# Changes to a nanobody against a SWIM domain protein

The target is zinc finger SWIM domain-containing protein 7 homolog isoform X1, from Oppia nitens.

Target sequence: MTSNCVQQLLEVLIEKIVKNDNKIADEVMENLVALFDTEMIEALELLDSDNVSKIVSNNNCRHIYQVESGEKSKTRPGRYFCLIDANYCSCDHFRKSLSDDSVLFCKHLIACKLSIAINSFKTITKTNEEMNDLWTKHILI

Starting nanobody, numbered sequentially along the chain: QVQLVETGGGLVQPGGSLRLSCTASGFRIHWLRTTWYRQAPGKQRELVAVIRGLSGITNYTDSVRGRFTISRDNTKNMVYLQMNSLKPEDTAVYYCNVGSGSSWGQGTQVTVSS

Folding the sequences together gives this model.
């Protein structure tokens, strides 16, 4: 299945969630698990742990999504940044998938898209300068 | 036809017990966390207990820890809140929610009074 087909299917499933009062019906969940397998299971764990945040600029002109590692006991929690409209994630798994064209949606990106669909994310406000630093450090590399 | 229905509320004397049920239809509860909230008159809705979806890890607000127990039955697609040693301060409408959607049901009234 090509990346465009996977994206189109995900968009259909997302719309079904939104139209279903932001709840994931059994049929939709079965399709999401069939489509993404292990990455879907890990994305659900990220959602349940409140690890998805929407970061907005204080002038409300820009936003980016942050996903933190799900393991609380880790001494070095990972922080990953997602651009929803670009279908981009700063994680190594996403970057490796670009080179072999085998995985276009990492657990972080799936978690972000689902967090929006079920209306489940934290919101963090940052200054324009802080947003520029995040962008430079994690996106423009 | 997605629904969450809370049942099991009622009038009970201090020190008594009640078991609340949250029944889901149209989706499975074990994929995402279930949270019990309560709202007393004139107060904001507050978190009471949570059970995480896949891991099943539970947590409680301090005022109910040791007295309330959240559990679930995946085959019946139900989540329970066992409330023991009830106090007048526990009087509220209790709501369940799965995930973090904005929709809330009618809730179930719990009244602890002599």
């Amino acid at each position: 299945m090509t990346s465009n087909c996977v994206q189109q299917l995900l968009e259909v499933l997302i719309e079904k969630i939104v139209k279903n009062d932001n709840k994931i019906a059994d049929e939709v969940m079965e399709n999401l698990v069939a489509l993404f397998d292990t990455e879907m299971i890990e994305a659900l764990e990220l959602l349940d742990s409140d690890n998805v945040s929407k970061i907005v600029s204080n002038n409300n002109c820009r936003h980016i999504y942050q996903v933190e590692s799900g393991e609380k006991s880790k001494t070095r929690p990972g922080r990953y940044f997602c651009l929803i409209d670009a279908n981009y994630c700063s994680c190594d798994h996403f970057r490796k998938s670009l080179s072999d064209d085998s995985v276009l949606f990492c657990k972080h990106l799936i978690a972000c898209k689902l967090s929006i669909a079920i209306n489940s994310f934290k919101t963090i406000t940052k200054t324009n300068e802080e947003m520029n630093d995040l962008w430079t450090k994690h996106i423009l590399i | 036809q997605v629904q969450l229905v809370e049942t099991g509320g009622g009038l009970v004397q201090p020190g008594g017990s009640l078991r609340l049920s949250c029944t889901a239809s149209g989706f499975r509860i074990h994929w995402l966390r279930t949270t019990w909230y309560r709202q007393a008159p004139g107060k904001q809705r507050e978190l009471v207990a949570v059970i995480r979806g896949l891991s099943g890890i539970t947590n409680y607000t301090d005022s109910v820890r040791g007295r309330f127990t959240i559990s679930r039955d995946n085959t019946k697609n139900m989540v329970y809140l066992q409330m023991n040693s009830l106090k007048p301060e526990d009087t509220a409408v209790y709501y369940c929610n799965v995930g973090s959607g904005s929709s809330w049901g009618q809730g179930t009234q719990v009244t602890v009074s002599s």

All structures and binding effects here are computed predictions that only experiments could confirm.

## Design 1: G99K

The binder's G99, in CDR3, had no stable contact with the target. With lysine there, the design scored above the starting nanobody and became the best so far. K99 lay against the target's L47 and D48, formed a salt bridge with D50 and hydrogen-bonded to S120. Lysine probably suited this acidic patch by offering both a long aliphatic stem and a positive tip. The binder's N97 and V98 lost their hydrogen bonds to target K23, while its S100 and G101 gained bonds to the backbone of target N22 and I118, respectively.

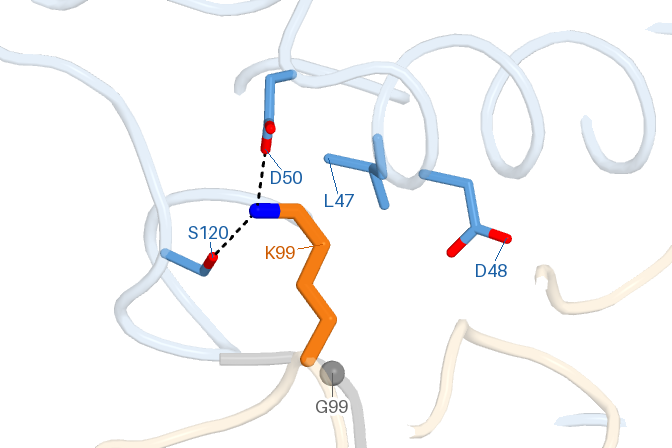
G99K beside target L47, D48, D50 and S120, with the old residue in gray, the new one in orange and target residues in blue. Dashes in these pictures mark polar contacts in a single prediction; a bond that most other predictions lack is treated as absent in the text.

## Design 2: R28Y and W31L

In CDR1, R28 rested on the target's D26, and W31 covered its helical residues M29, V33 and L44. The double change underperformed the best design so far in silico and was dropped. Y28 touched target M29 and E30 instead of D26, L31 reached only M29, and the binder's V2, F27 and L32 also lost contacts. Leucine may have been too small to span the hydrophobic patch, though the tyrosine could share the blame.

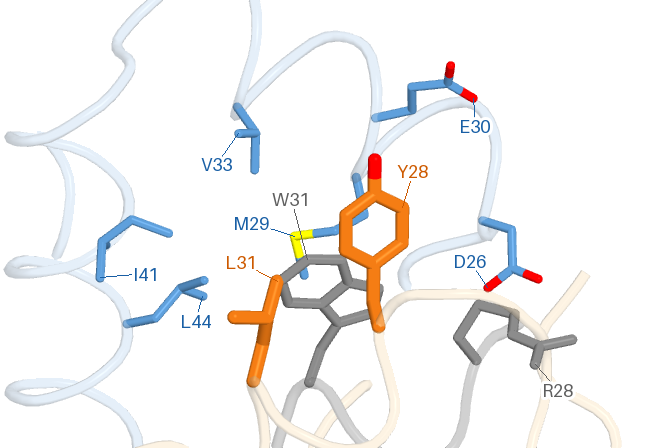
R28Y and W31L near target D26, M29, E30, V33, I41 and L44.

## Design 3: L32K

The binder's L32, also in CDR1, sat against the target's L47. Lysine here was predicted to be very harmful, and leucine stayed. No reliable binding pose emerged. A likely reason is the cost of stripping water from a charged group to place it against a hydrophobic surface.

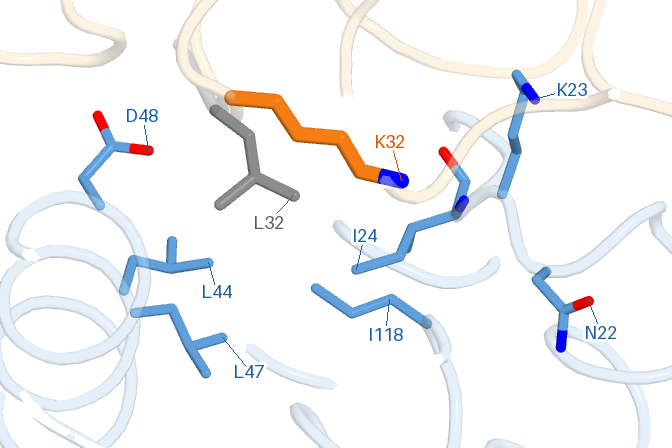
L32K overlaid on the earlier pose, near target I24, L44, L47 and D48.

## Design 4: K99R and S100A

In CDR3, K99 touched the target's L47, D48, D50 and S120, while S100 touched target K23 and hydrogen-bonded to the backbone of N22. This design scored far below the best so far and was set aside, with no dependable placement on the target. Arginine kept the charge, but its broad guanidinium group may have fitted poorly, and alanine removed a hydroxyl. The two effects could not be separated.

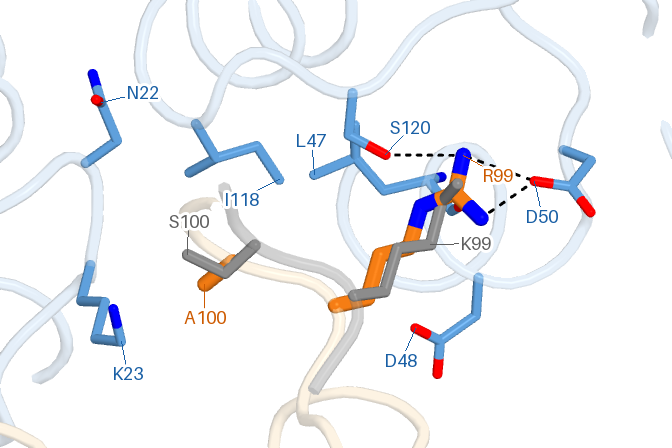
K99R and S100A near target N22, K23, L47, D48, D50 and S120.

## Design 5: R28H and K99A

The binder's R28 lay against target D26, and its K99 formed the salt bridge to target D50. Replacing both was expected to reduce affinity sharply, so neither change was kept. The complex could not be modelled with confidence. Losing positive charge opposite these aspartates plausibly mattered, although the starting design had docked with only glycine at 99, so the missing lysine was probably not the whole explanation.

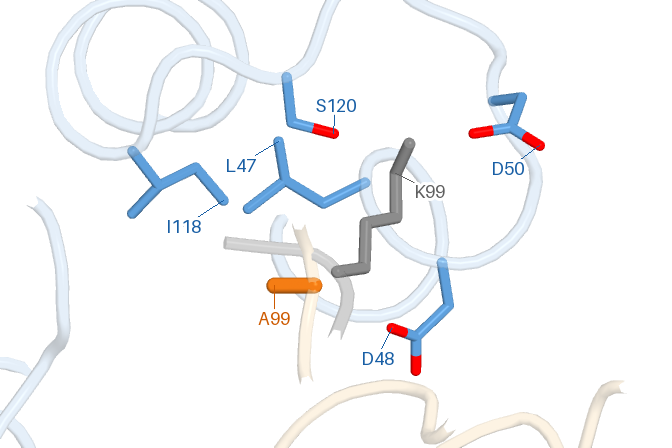
K99A near target L47, D48, D50, I118 and S120.

## Design 6: L32R

Here arginine replaced the CDR1 leucine that contacted the target's L47. The design was predicted to bind far more weakly than the best so far and was discarded. As with lysine, its pose was uncertain, which suggested that this nonpolar spot did not accommodate a long, positively charged side chain, even with target D48 nearby.

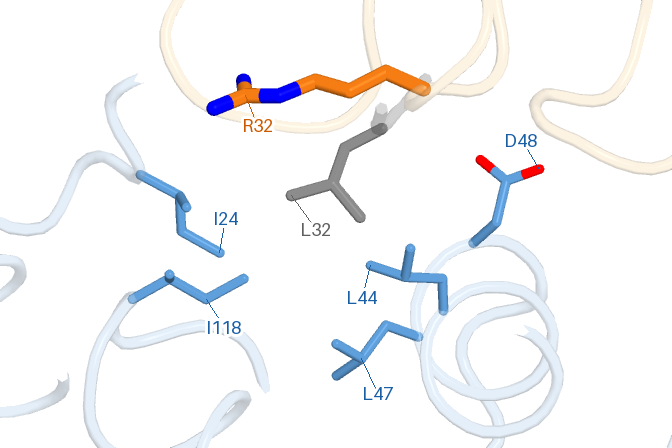
L32R near target I24, L44, L47, D48 and I118.

## Design 7: R52L

In CDR2, R52 leaned on the target's D48 and S49 and hydrogen-bonded to S49. Leucine was predicted to be harmless, but with no clear gain it was not adopted. L52 only grazed D48. Elsewhere the binder's R28 gained a salt bridge to target D26, while its S100 and S103 lost hydrogen bonds to target N22 and D21. Either the bond to S49 contributed little or these shifts balanced out.

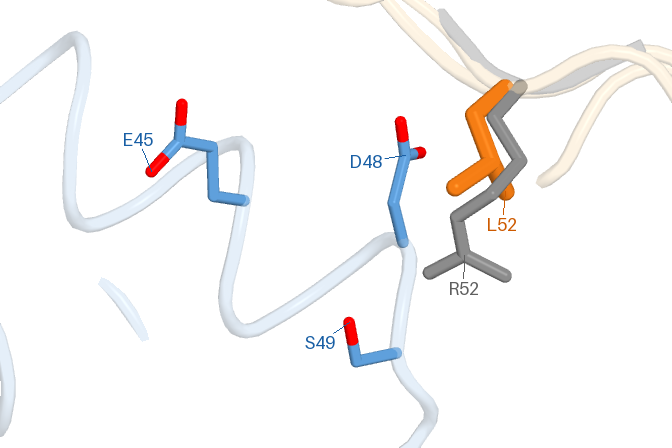
R52L beside target E45, D48 and S49.

## Design 8: F27P

The binder's F27, in CDR1, lay on K23 in a target loop. With proline in its place, the design underperformed badly in silico, and phenylalanine was retained. No convincing pose was found. Proline removes the backbone NH and restricts the chain's geometry, so it may have distorted CDR1 besides giving up the aromatic contact.

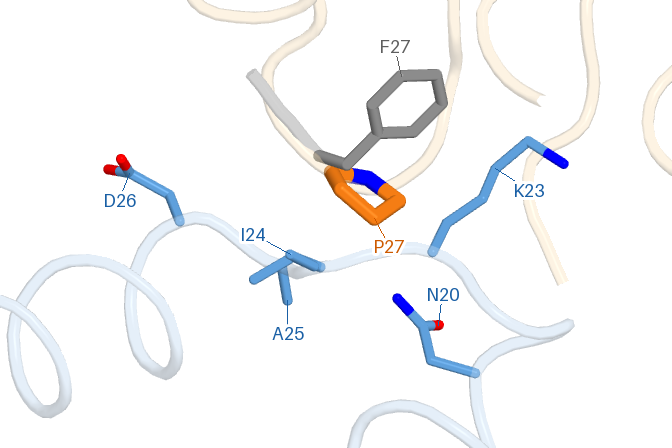
F27P overlaid on the earlier pose, near target N20, K23, I24, A25 and D26.

## Design 9: G53K

The binder's G53, in CDR2, hydrogen-bonded through its backbone to the target's D48. Lysine was expected to reduce affinity greatly and was not carried forward. The design had no trustworthy pose, despite the nearby acids. Glycine probably let the backbone approach the target helix closely, leaving little room for a long side chain.

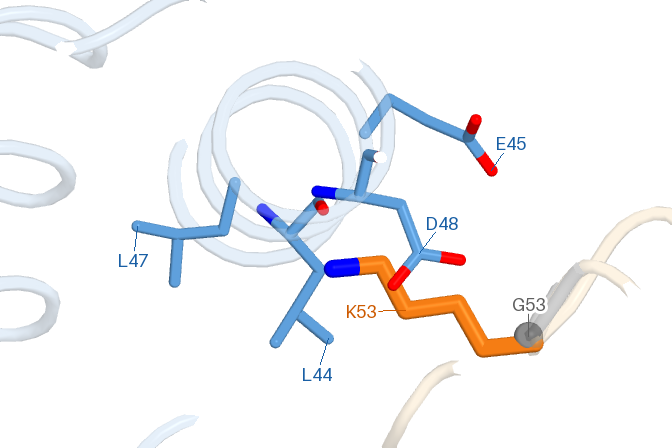
G53K overlaid on the earlier pose, near target L44, E45, L47 and D48.

## Design 10: G26R and L54I

G26 in CDR1 lightly brushed the target's N20, A25 and D26, and L54 in CDR2 rested on target I41 and L44. Together the changes scored far below the best design so far, which stayed as it was. The binder's position on the target was left unresolved. Arginine in place of a flexible glycine seemed the likelier problem, since isoleucine preserved leucine's size and hydrophobicity, but neither was tested alone.

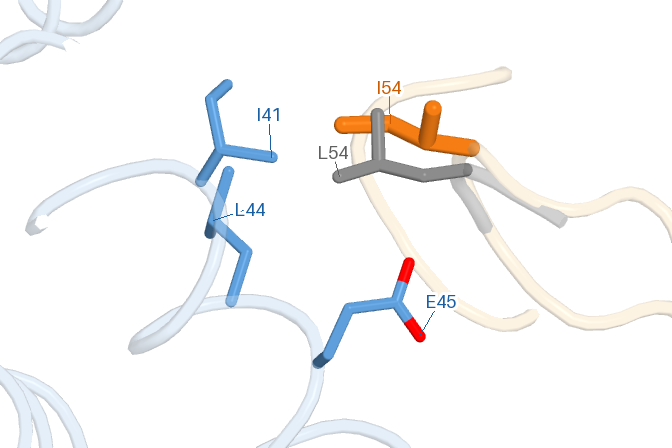
L54I overlaid on the earlier pose, near target I41, L44 and E45.

## Design 11: F27V and R52K

The binder's F27 touched target K23, and its R52 contacted target D48 and S49. This design scored about level with the best so far and did not replace it. K52 kept a hydrogen bond to S49, while V27 made only glancing contact with target I24 and D26. The binder's G26 gained a backbone hydrogen bond with D26, but its V2 and G101 lost contacts with target N20 and I118. The aromatic ring at 27 appeared dispensable in this setting.

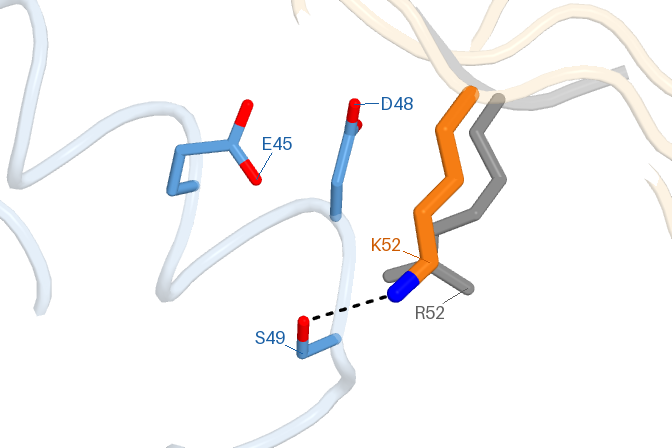
R52K beside target E45, D48 and S49.

## Design 12: S55Y and S100D

S55 in CDR2 had no lasting target contact, whereas S100 in CDR3 engaged the target's N22 and K23. The pair was predicted to be strongly harmful and was dropped. Without a credible pose, no contacts could explain the result. Aspartate may have sat poorly near the target's backbone carbonyls, or tyrosine may have crowded CDR2.

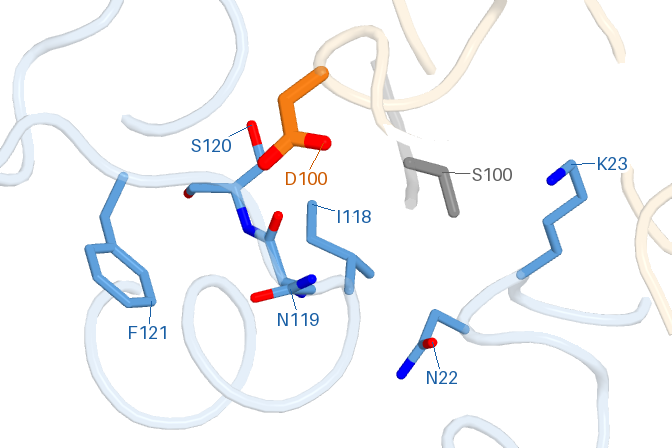
S100D overlaid on the earlier pose, near target N22, K23, I118 and S120.

## Design 13: L54I and S100G

The binder's L54 lay on target I41 and L44, and its S100 bonded to the target's N22 backbone and touched K23. This combination outperformed the best design so far in silico, and both changes joined K99. I54 kept leucine's contacts and added target E45, while G100 hydrogen-bonded to K23 through its backbone. The binder's V98 regained its bond to K23, K99 bonded to the backbone of target L47, and framework V2 touched target D21. Better packing at 54 or a more pliable CDR3 could have been responsible. That isoleucine was tolerated here also pointed to G26R as the trouble in design 10.

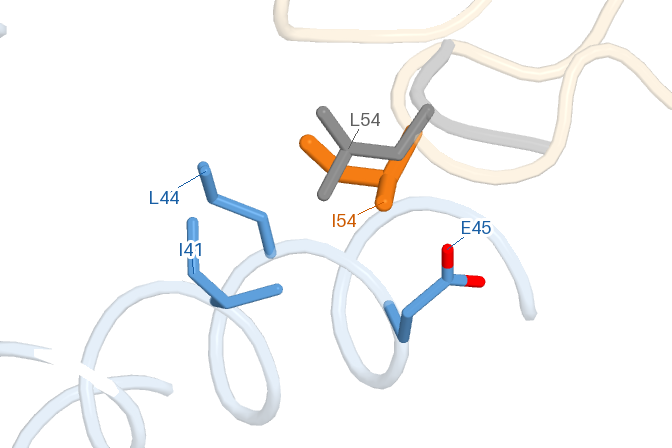
L54I against target I41, L44 and E45.

## Design 14: N97D and G100N

In CDR3, N97 only skimmed the target's K23, and G100 made a backbone hydrogen bond to it. The new design was predicted to bind more tightly and became the best so far. N100 nestled against target K23 and I24 and hydrogen-bonded to the I24 backbone, a natural role for a neutral amide beside a loop. D97 had no persistent target contact, so any contribution from it was probably indirect. The binder's G26 traded a bond to target N20 for a backbone bond with D26, W31 picked up target V33 again, and V2 lost target N20 and D21. Neither change could be credited alone.

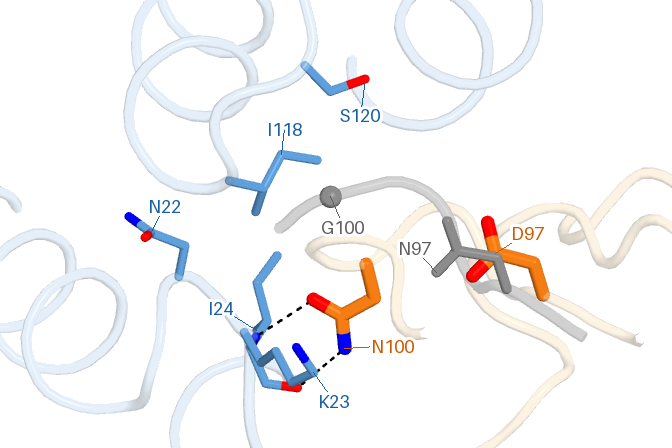
N97D and G100N near target N22, K23, I24, I118 and S120.

## Design 15: F27L and L32V

By now the binder's F27 lay on target I24 and M29, and its L32 on target L44 and L47. Shrinking both was expected to reduce affinity substantially, and the changes were not kept. L27 barely reached target I24 and D26, V32 made only faint contact with target M29, L44 and D48, and the binder's W31 lost L44. The hydrophobic packing had apparently loosened. Since design 11 tolerated valine at 27, L32V was the stronger suspect, although F27 had changed partners since then.

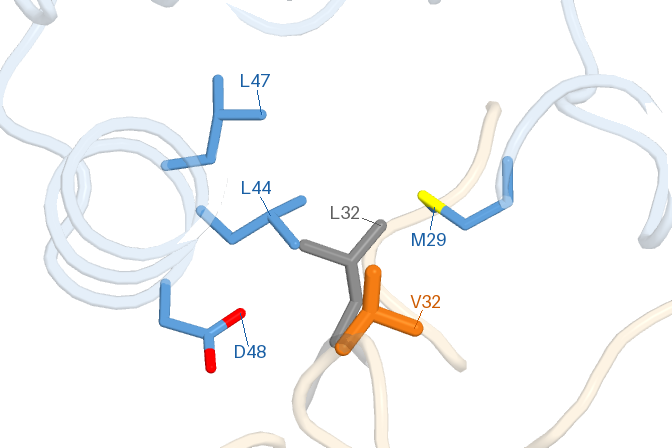
L32V near target M29, L44, L47 and D48.

## Design 16: R52D and N100R

The binder's R52 touched and hydrogen-bonded to target S49, while its N100 contacted target K23 and I24. This design scored far below the best so far and was set aside. D52 sat close to the target's D48, and R100 kept its contact and hydrogen bond with I24 but no longer touched K23. Repulsion between the aspartates was a plausible cause, given that leucine and lysine had been tolerated at 52. Arginine near the positive K23 may also have contributed.

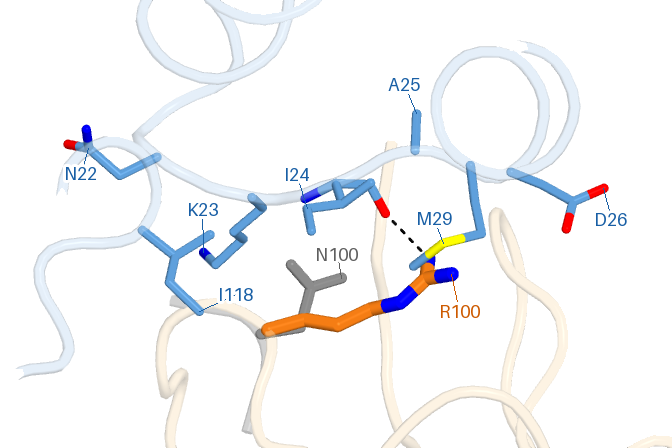
N100R near target N22, K23, I24, D26 and M29.

## What this target wants from a binder

Design 14 was the best overall. It carried L54I, N97D, G99K and S100N relative to the start, scored far above the starting nanobody and had a confidently predicted interface.

Final sequence: QVQLVETGGGLVQPGGSLRLSCTASGFRIHWLRTTWYRQAPGKQRELVAVIRGISGITNYTDSVRGRFTISRDNTKNMVYLQMNSLKPEDTAVYYCDVKNGSSWGQGTQVTVSS

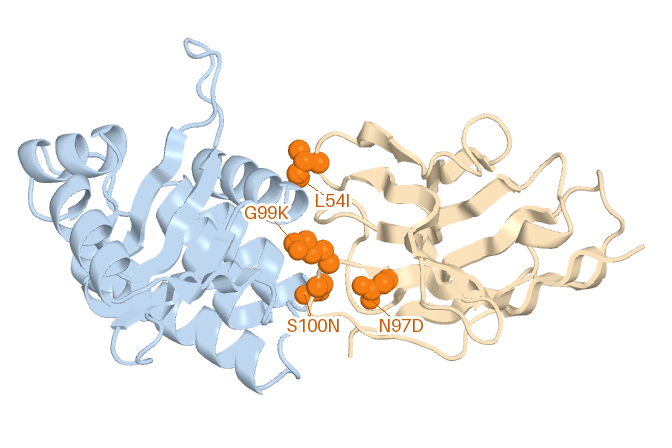
The final complex, with the target pale blue, the binder pale orange and side chains that differ from the start as orange spheres.

The predictions favored sizeable hydrophobic side chains against the target's nonpolar surface: binder W31 over M29, V33 and L44, L32 over L44 and L47, and isoleucine or leucine at 54 over I41 and L44. At the acidic patch around target D48 and D50, they favored lysine at binder position 99, alongside the untested R33, which also formed a salt bridge to D50. The target's loop and adjoining helix, from K23 to D26, were met by hydrogen bonds from the binder's small polar N100 and the backbones of G26 and R28. Binder positions 27 and 52 allowed some variation.

The clearest things to avoid, in these predictions, were positive charge at binder position 32, proline at 27 and a long side chain in place of G53. Paired changes argued more tentatively against shrinking W31 or L32, replacing G26 or K99 with arginine, and putting an acid at 52 beside the target's D48.